# Mutating a nanobody against a Nocardia DUF3558 domain-containing protein

The target, a DUF3558 domain-containing protein from Nocardia: MRTAVGAVVVAAVVSGCGGGESGSAQPTTTTRDLEKIIVFNVCSELGDDALLEAGLDPATKRVLTDPPTGVSTWRVCNWKSLDNRYGVGSQRVDVFSTSHTLAETRVKESVTDLRDTTVGNRPGLIFREKNDPEACYVAFEAEQGMFEVAATWLSDEDNRTGDQCDLAAQYAAALEPNLPK

The starting nanobody, numbered sequentially along its chain: QVQLQESGGGLVQAGGSLRLSCAASGGTLSDYIMAWFRQAPGKAREFAAGISSSGDDTDYEDSVKGRFTISRDNAKNTMYLQMNSLKPEDTAVYYCAALFKRILWDFSDLSTYGYWGKGTQVTVSS

Every structure and binding outcome here comes from computation, not from experiment.

## Step 1: I103A

What happens when the nanobody's I103, in the CDR3 loop, shrinks to alanine? The mutant scores below the starting design, which remains the baseline. Isoleucine rests against the target's aromatic W74 and F96. The alanine version cannot be placed reliably on the target, so its contacts are unknown, but a lone methyl group plausibly leaves those rings poorly covered.

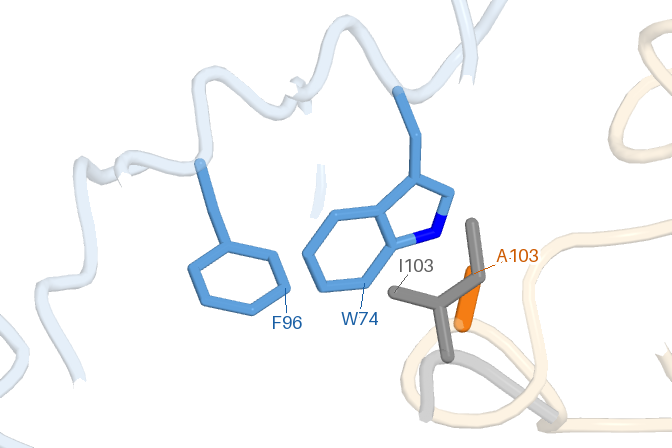
I103A beside target W74 and F96, with the old side chain in gray, the new one in orange and target residues in blue. Each close-up shows one of several predicted models, with close polar atoms joined by dashes; a bond that most other predictions lack is treated as absent in the text.

## Step 2: Y115L

Can leucine stand in for tyrosine in CDR3, as Y115L? Predicted binding is weaker, and the baseline stays. Tyrosine lies against target T65 and P67 and hydrogen-bonds to the backbone of D66. Leucine has neither the flat ring nor the hydroxyl, which may explain the drop, though the mutant's position on the target is too uncertain to check.

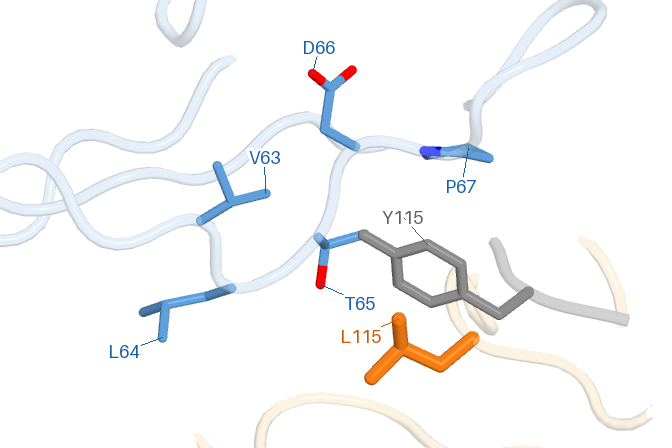
Y115L with the target stretch from V63 to P67.

## Step 3: F100W

How does a larger aromatic side chain fare in CDR3, with F100W? It scores above the baseline and is carried forward. Phenylalanine sits against target L64, V76 and F96, a hydrophobic patch on the strands, and tryptophan touches the same residues. With the partners unchanged, the likely explanation is that the broader ring system covers the patch more fully.

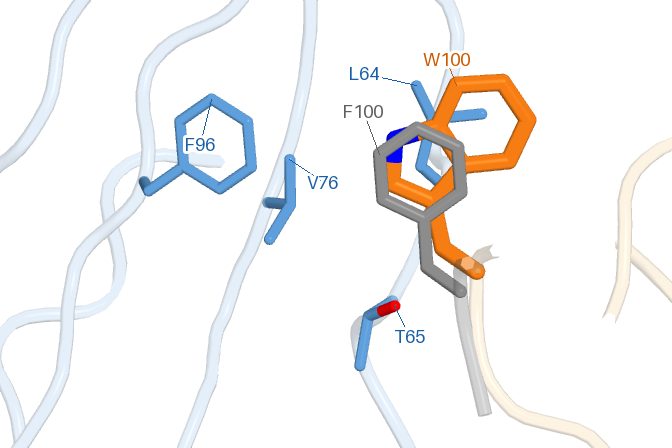
F100W among target L64, T65, V76 and F96.

## Step 4: I103A

What does I103A do now that the nanobody carries W100? Predicted binding is again weaker, so isoleucine stays. This time the contacts can be compared: isoleucine reaches target W74, V76 and F96, while alanine reaches only W74. Elsewhere, the nanobody's T112 loses target W74 and its W105 picks up target T105. Alanine appears too short to span this hydrophobic surface.

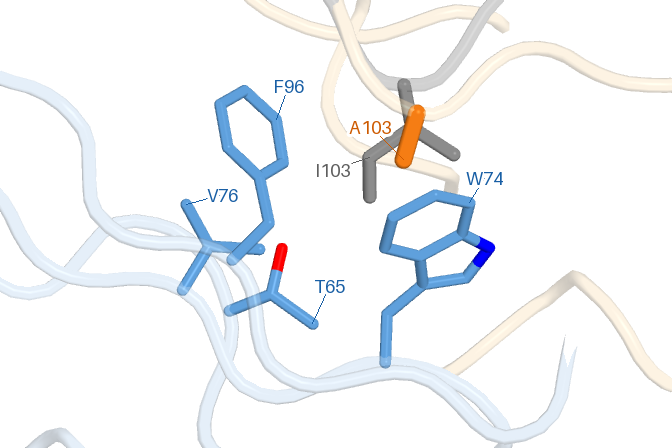
I103A with target T65, W74, V76 and F96.

## Step 5: D106W

What comes of trading a CDR3 aspartate for tryptophan in D106W? The design scores about level with the baseline, and the mutation is not kept. Aspartate only grazes target A7. Tryptophan settles against target A25, Q26 and P27, and the nanobody shifts. Extra contact with this region near the start of the target chain brings no evident benefit.

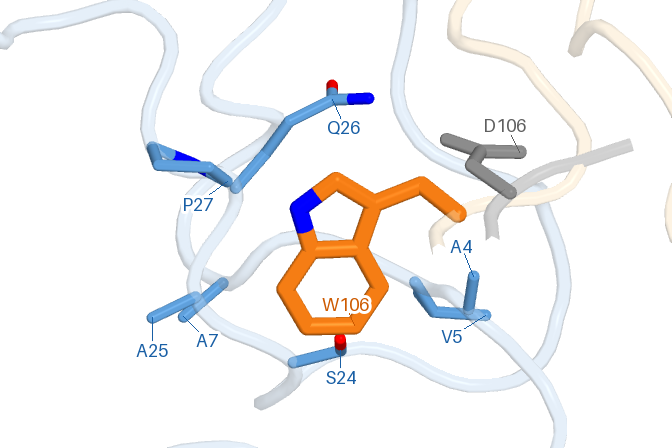
D106W near target A7 and the stretch from S24 to P27.

## Step 6: T112E

How does the design respond to T112E, which adds a negative charge to CDR3? Predicted binding is stronger, and this becomes the baseline. Threonine simply leans on target W74. Glutamate hydrogen-bonds to target W74 and H100 and also lies against that histidine. Its longer reach and its carboxylate, a good hydrogen-bond acceptor, probably suit these nitrogen-containing rings.

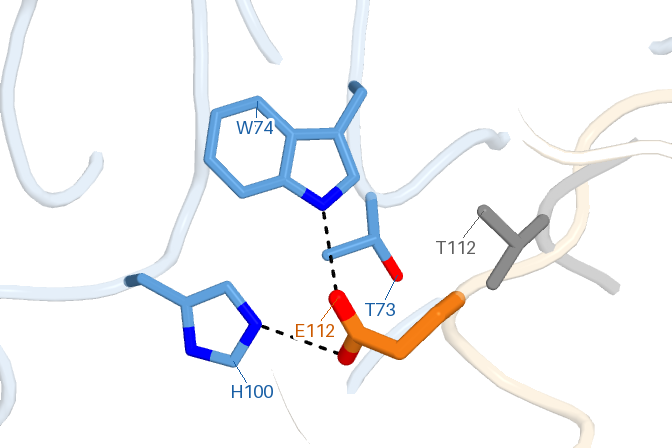
T112E beside target T73, W74 and H100.

## Step 7: I103K

What about a long, positively charged side chain, as in I103K? The mutant scores far below the baseline and is dropped. Isoleucine here touches target W74 and V76. Lysine lies along W74 and F96 and forms a salt bridge with target E148, but it also comes close to the like charge of target K108.

The nanobody shifts: its W100 loses target V76, and its R102 loses target F96 and T152. Its R102 does gain packing against target D132, and its E112 a hydrogen bond to target T73. Even so, repulsion and the cost of putting a charge on a hydrophobic surface seem to outweigh the gains.

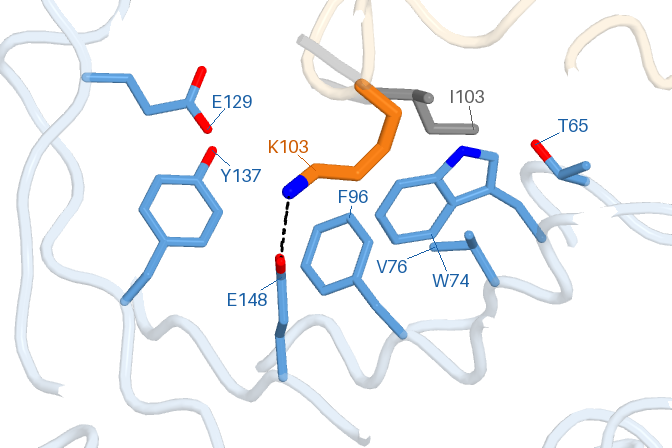
I103K with target W74, V76, F96 and E148 among the surrounding residues.

## Step 8: W105Y

Is one aromatic as good as another in the CDR3 mutation W105Y? Predicted binding is much weaker, so tryptophan is retained. It nestles against target W74, H100, E104 and K108, and tyrosine keeps all but E104. The nanobody's Y115 also stops packing against target D66, while its E112 gains a hydrogen bond to target T73. These modest changes hardly explain so large a drop, though the smaller ring may fill the site less well.

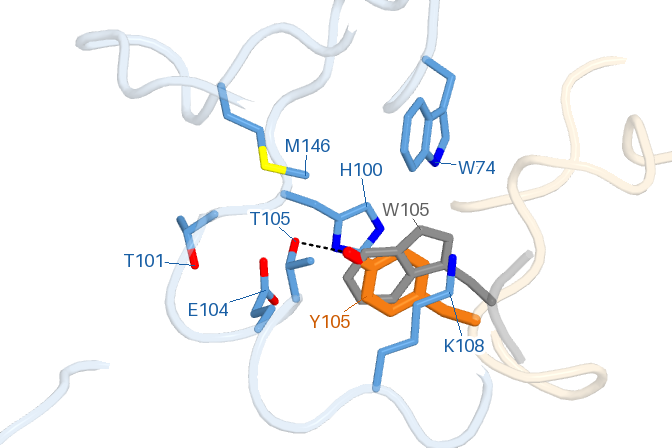
W105Y among target residues including W74, H100, E104 and K108.

## Step 9: L99P

What follows from putting proline into CDR3 with L99P? The design scores far below the baseline, and leucine stays. Neither residue makes lasting contact with the target, yet the nanobody now binds in a different orientation in the model. Proline restricts the backbone and has no amide hydrogen to donate, so it may distort the loop that presents the nanobody's W100 and R102.

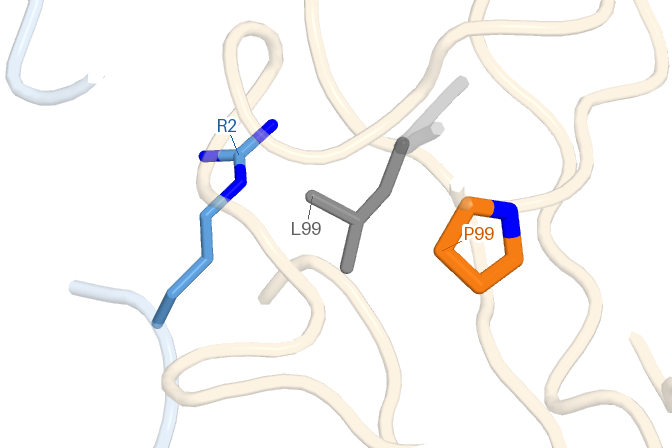
L99P with target R2.

## Step 10: Y115T

Can a smaller hydroxyl-bearing residue serve, as in Y115T? Predicted binding is much weaker, and the baseline holds. Tyrosine covers target T65, D66 and P67 and bonds to the D66 backbone, whereas threonine makes no stable contact. The nanobody shifts, its Y32 losing a hydrogen bond to target L64 and its E112 gaining one to target T73. Taken with the leucine result, this suggests that the site needs both reach and a polar tip.

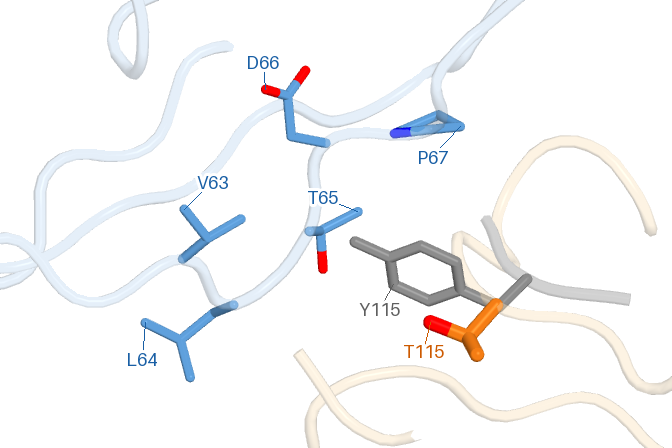
Y115T alongside target V63 through P67.

## Step 11: W100F

What happens when W100F restores the original residue? It scores below the baseline, so tryptophan remains. Both rings touch target L64, V76 and F96, but in this baseline tryptophan also reaches target D94. Phenylalanine does not, and the nanobody shifts. This agrees with step 3 and supports the idea that the larger ring fits the patch more fully.

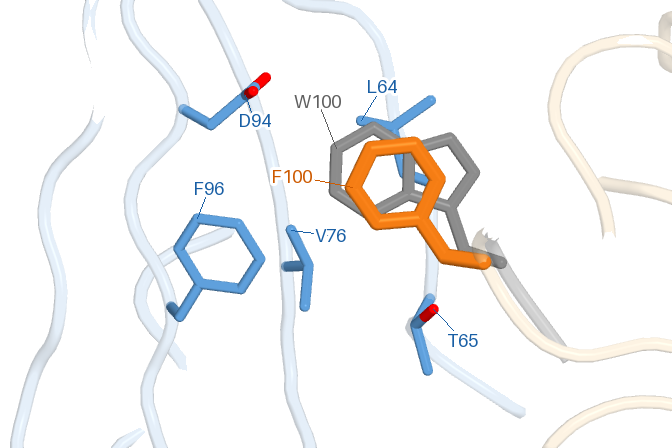
W100F with target L64, T65, V76, D94 and F96.

## Step 12: I103V

Does trimming a single carbon matter in I103V? Predicted binding is weaker, and the mutation is set aside. Isoleucine touches target W74 and V76, while valine touches W74 and F96 from a shifted position. Alanine, lysine and valine have each fallen short here, which suggests a site that wants a nonpolar side chain of isoleucine's size.

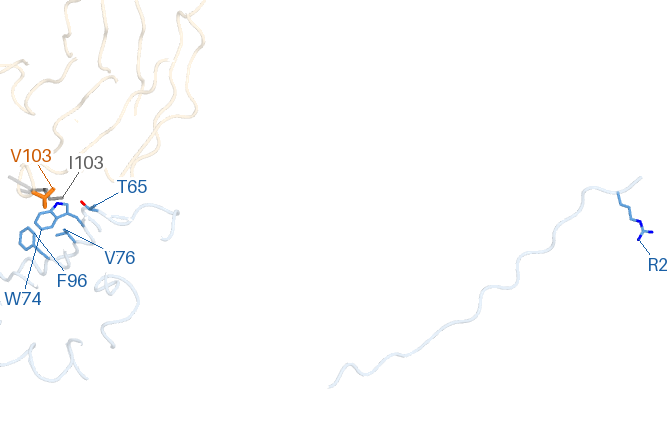
I103V near target T65, W74, V76 and F96.

## Step 13: L104M

How does the more flexible methionine fare in CDR3, with L104M? This design scores below the baseline, which is unchanged. Leucine rests against target E129, and its backbone hydrogen-bonds to target K108. Methionine keeps the backbone bond but loses E129, and the nanobody shifts. An unbranched chain may sit less firmly in this spot.

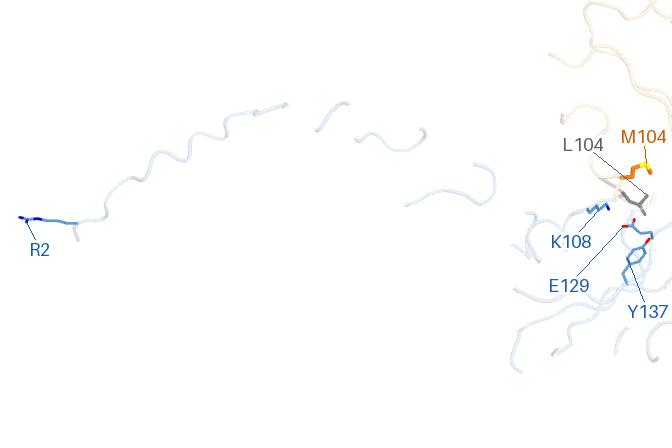
L104M near target K108, E129 and Y137.

## Step 14: L104I

And if leucine gives way to its isomer in L104I? Predicted binding is stronger, and isoleucine joins the baseline. It keeps both the backbone bond to target K108 and the packing against target E129, so the contacts alone do not explain the gain. Branching closer to the backbone may steady the loop, which would also fit the result for flexible methionine.

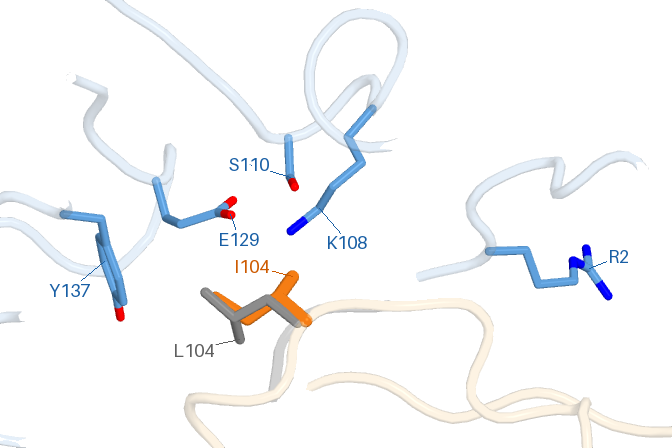
L104I near target K108, S110, E129 and Y137.

## Step 15: R102W

What does exchanging a charge for an aromatic ring do in the CDR3 mutation R102W? The mutant scores far below the baseline, and arginine is kept. Arginine forms salt bridges with target D94 and D132, lies against F96 and hydrogen-bonds to T152. Tryptophan merely rests on target N131 and D132.

As the nanobody shifts, its D31 loses a salt bridge with target R62, its W100 loses target V76, and its I104 loses target E129. Arginine's pairing with the acidic residues probably anchors the surrounding interface.

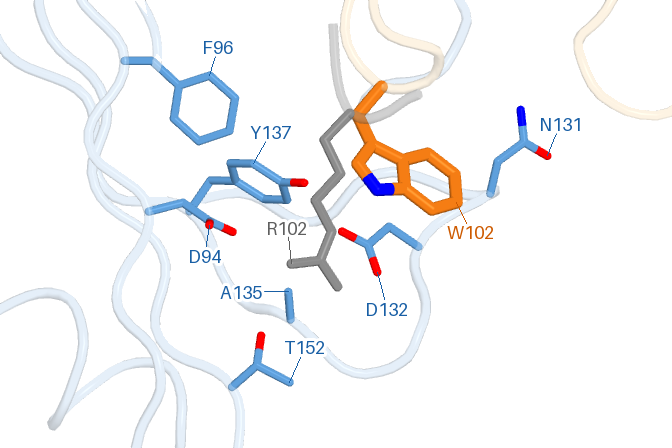
R102W among target residues including D94, F96, N131, D132 and T152.

## Step 16: Y115T

How does Y115T fare on the baseline that carries I104? Once more, predicted binding is much weaker and tyrosine stays. Threonine gives up the packing on target T65, D66 and P67 along with the backbone hydrogen bond. A new contact between the nanobody's Q1 and target V63 does not compensate. The repeat points to the loss of tyrosine's own contacts as the cause.

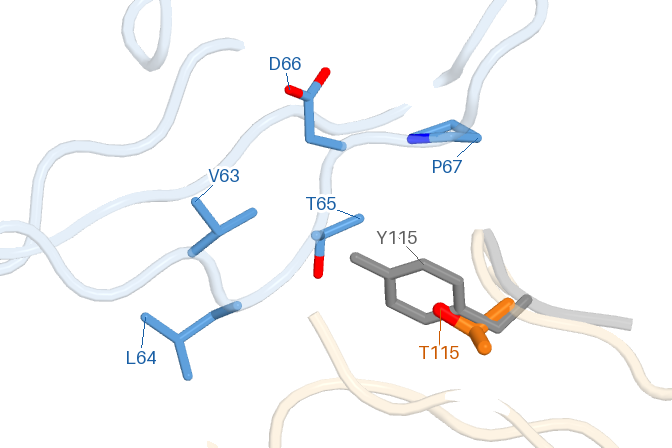
Y115T with target V63, L64, T65, D66 and P67.

## Step 17: Y32M

What is the effect of Y32M, over in CDR1? It scores far below the baseline and is not adopted. Tyrosine hydrogen-bonds to the backbone of target L64, while methionine, with no hydroxyl, holds no steady contact. The nanobody also loses packing between its Q1 and target D66, the salt bridge from its D31 to target R62, and the contact of its I104 with target E129. Tyrosine may therefore help seat its neighbours as well as make its own bond.

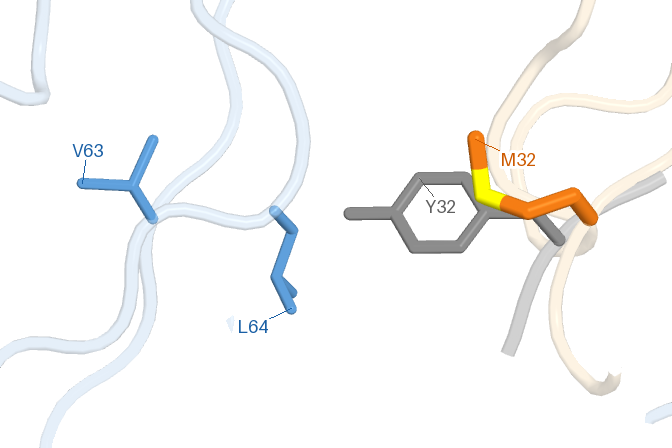
Y32M beside target V63 and L64.

## The resulting design

The best design is the baseline reached in step 14, carrying F100W, L104I and T112E. It scores far above the starting nanobody, and its interface is predicted with confidence.

Its sequence: QVQLQESGGGLVQAGGSLRLSCAASGGTLSDYIMAWFRQAPGKAREFAAGISSSGDDTDYEDSVKGRFTISRDNAKNTMYLQMNSLKPEDTAVYYCAALWKRIIWDFSDLSEYGYWGKGTQVTVSS

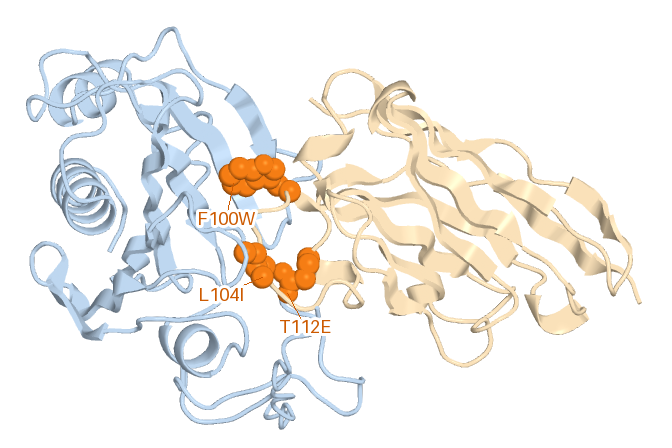
The whole final complex, with the target in pale blue, the nanobody in pale orange and the side chains that differ from the start as orange spheres.

## What this target wants from a binder

The predictions favor well-fitted hydrophobic side chains in CDR3. That means tryptophan at binder position 100 over target L64, V76 and F96, isoleucine at 103 against target W74 and F96, and tryptophan at 105 between target W74, H100, E104 and K108. At binder position 104, beside target E129, isoleucine is preferred to leucine or methionine.

They also favor specific polar partners: arginine at binder position 102 for target D94 and D132, glutamate at 112 for target W74 and H100, and tyrosines at 32 and 115 for the backbone of target L64 and D66. The binder's Q1, D31 and S111 add contacts with target D66, R62 and T73 respectively, although none was mutated.

The changes to avoid, by these predictions, are smaller side chains at binder positions 100, 103, 105 and 115, lysine at 103, proline at 99, and loss of the arginine at 102 or the tyrosine at 32. Added bulk at 106 offers no expected gain.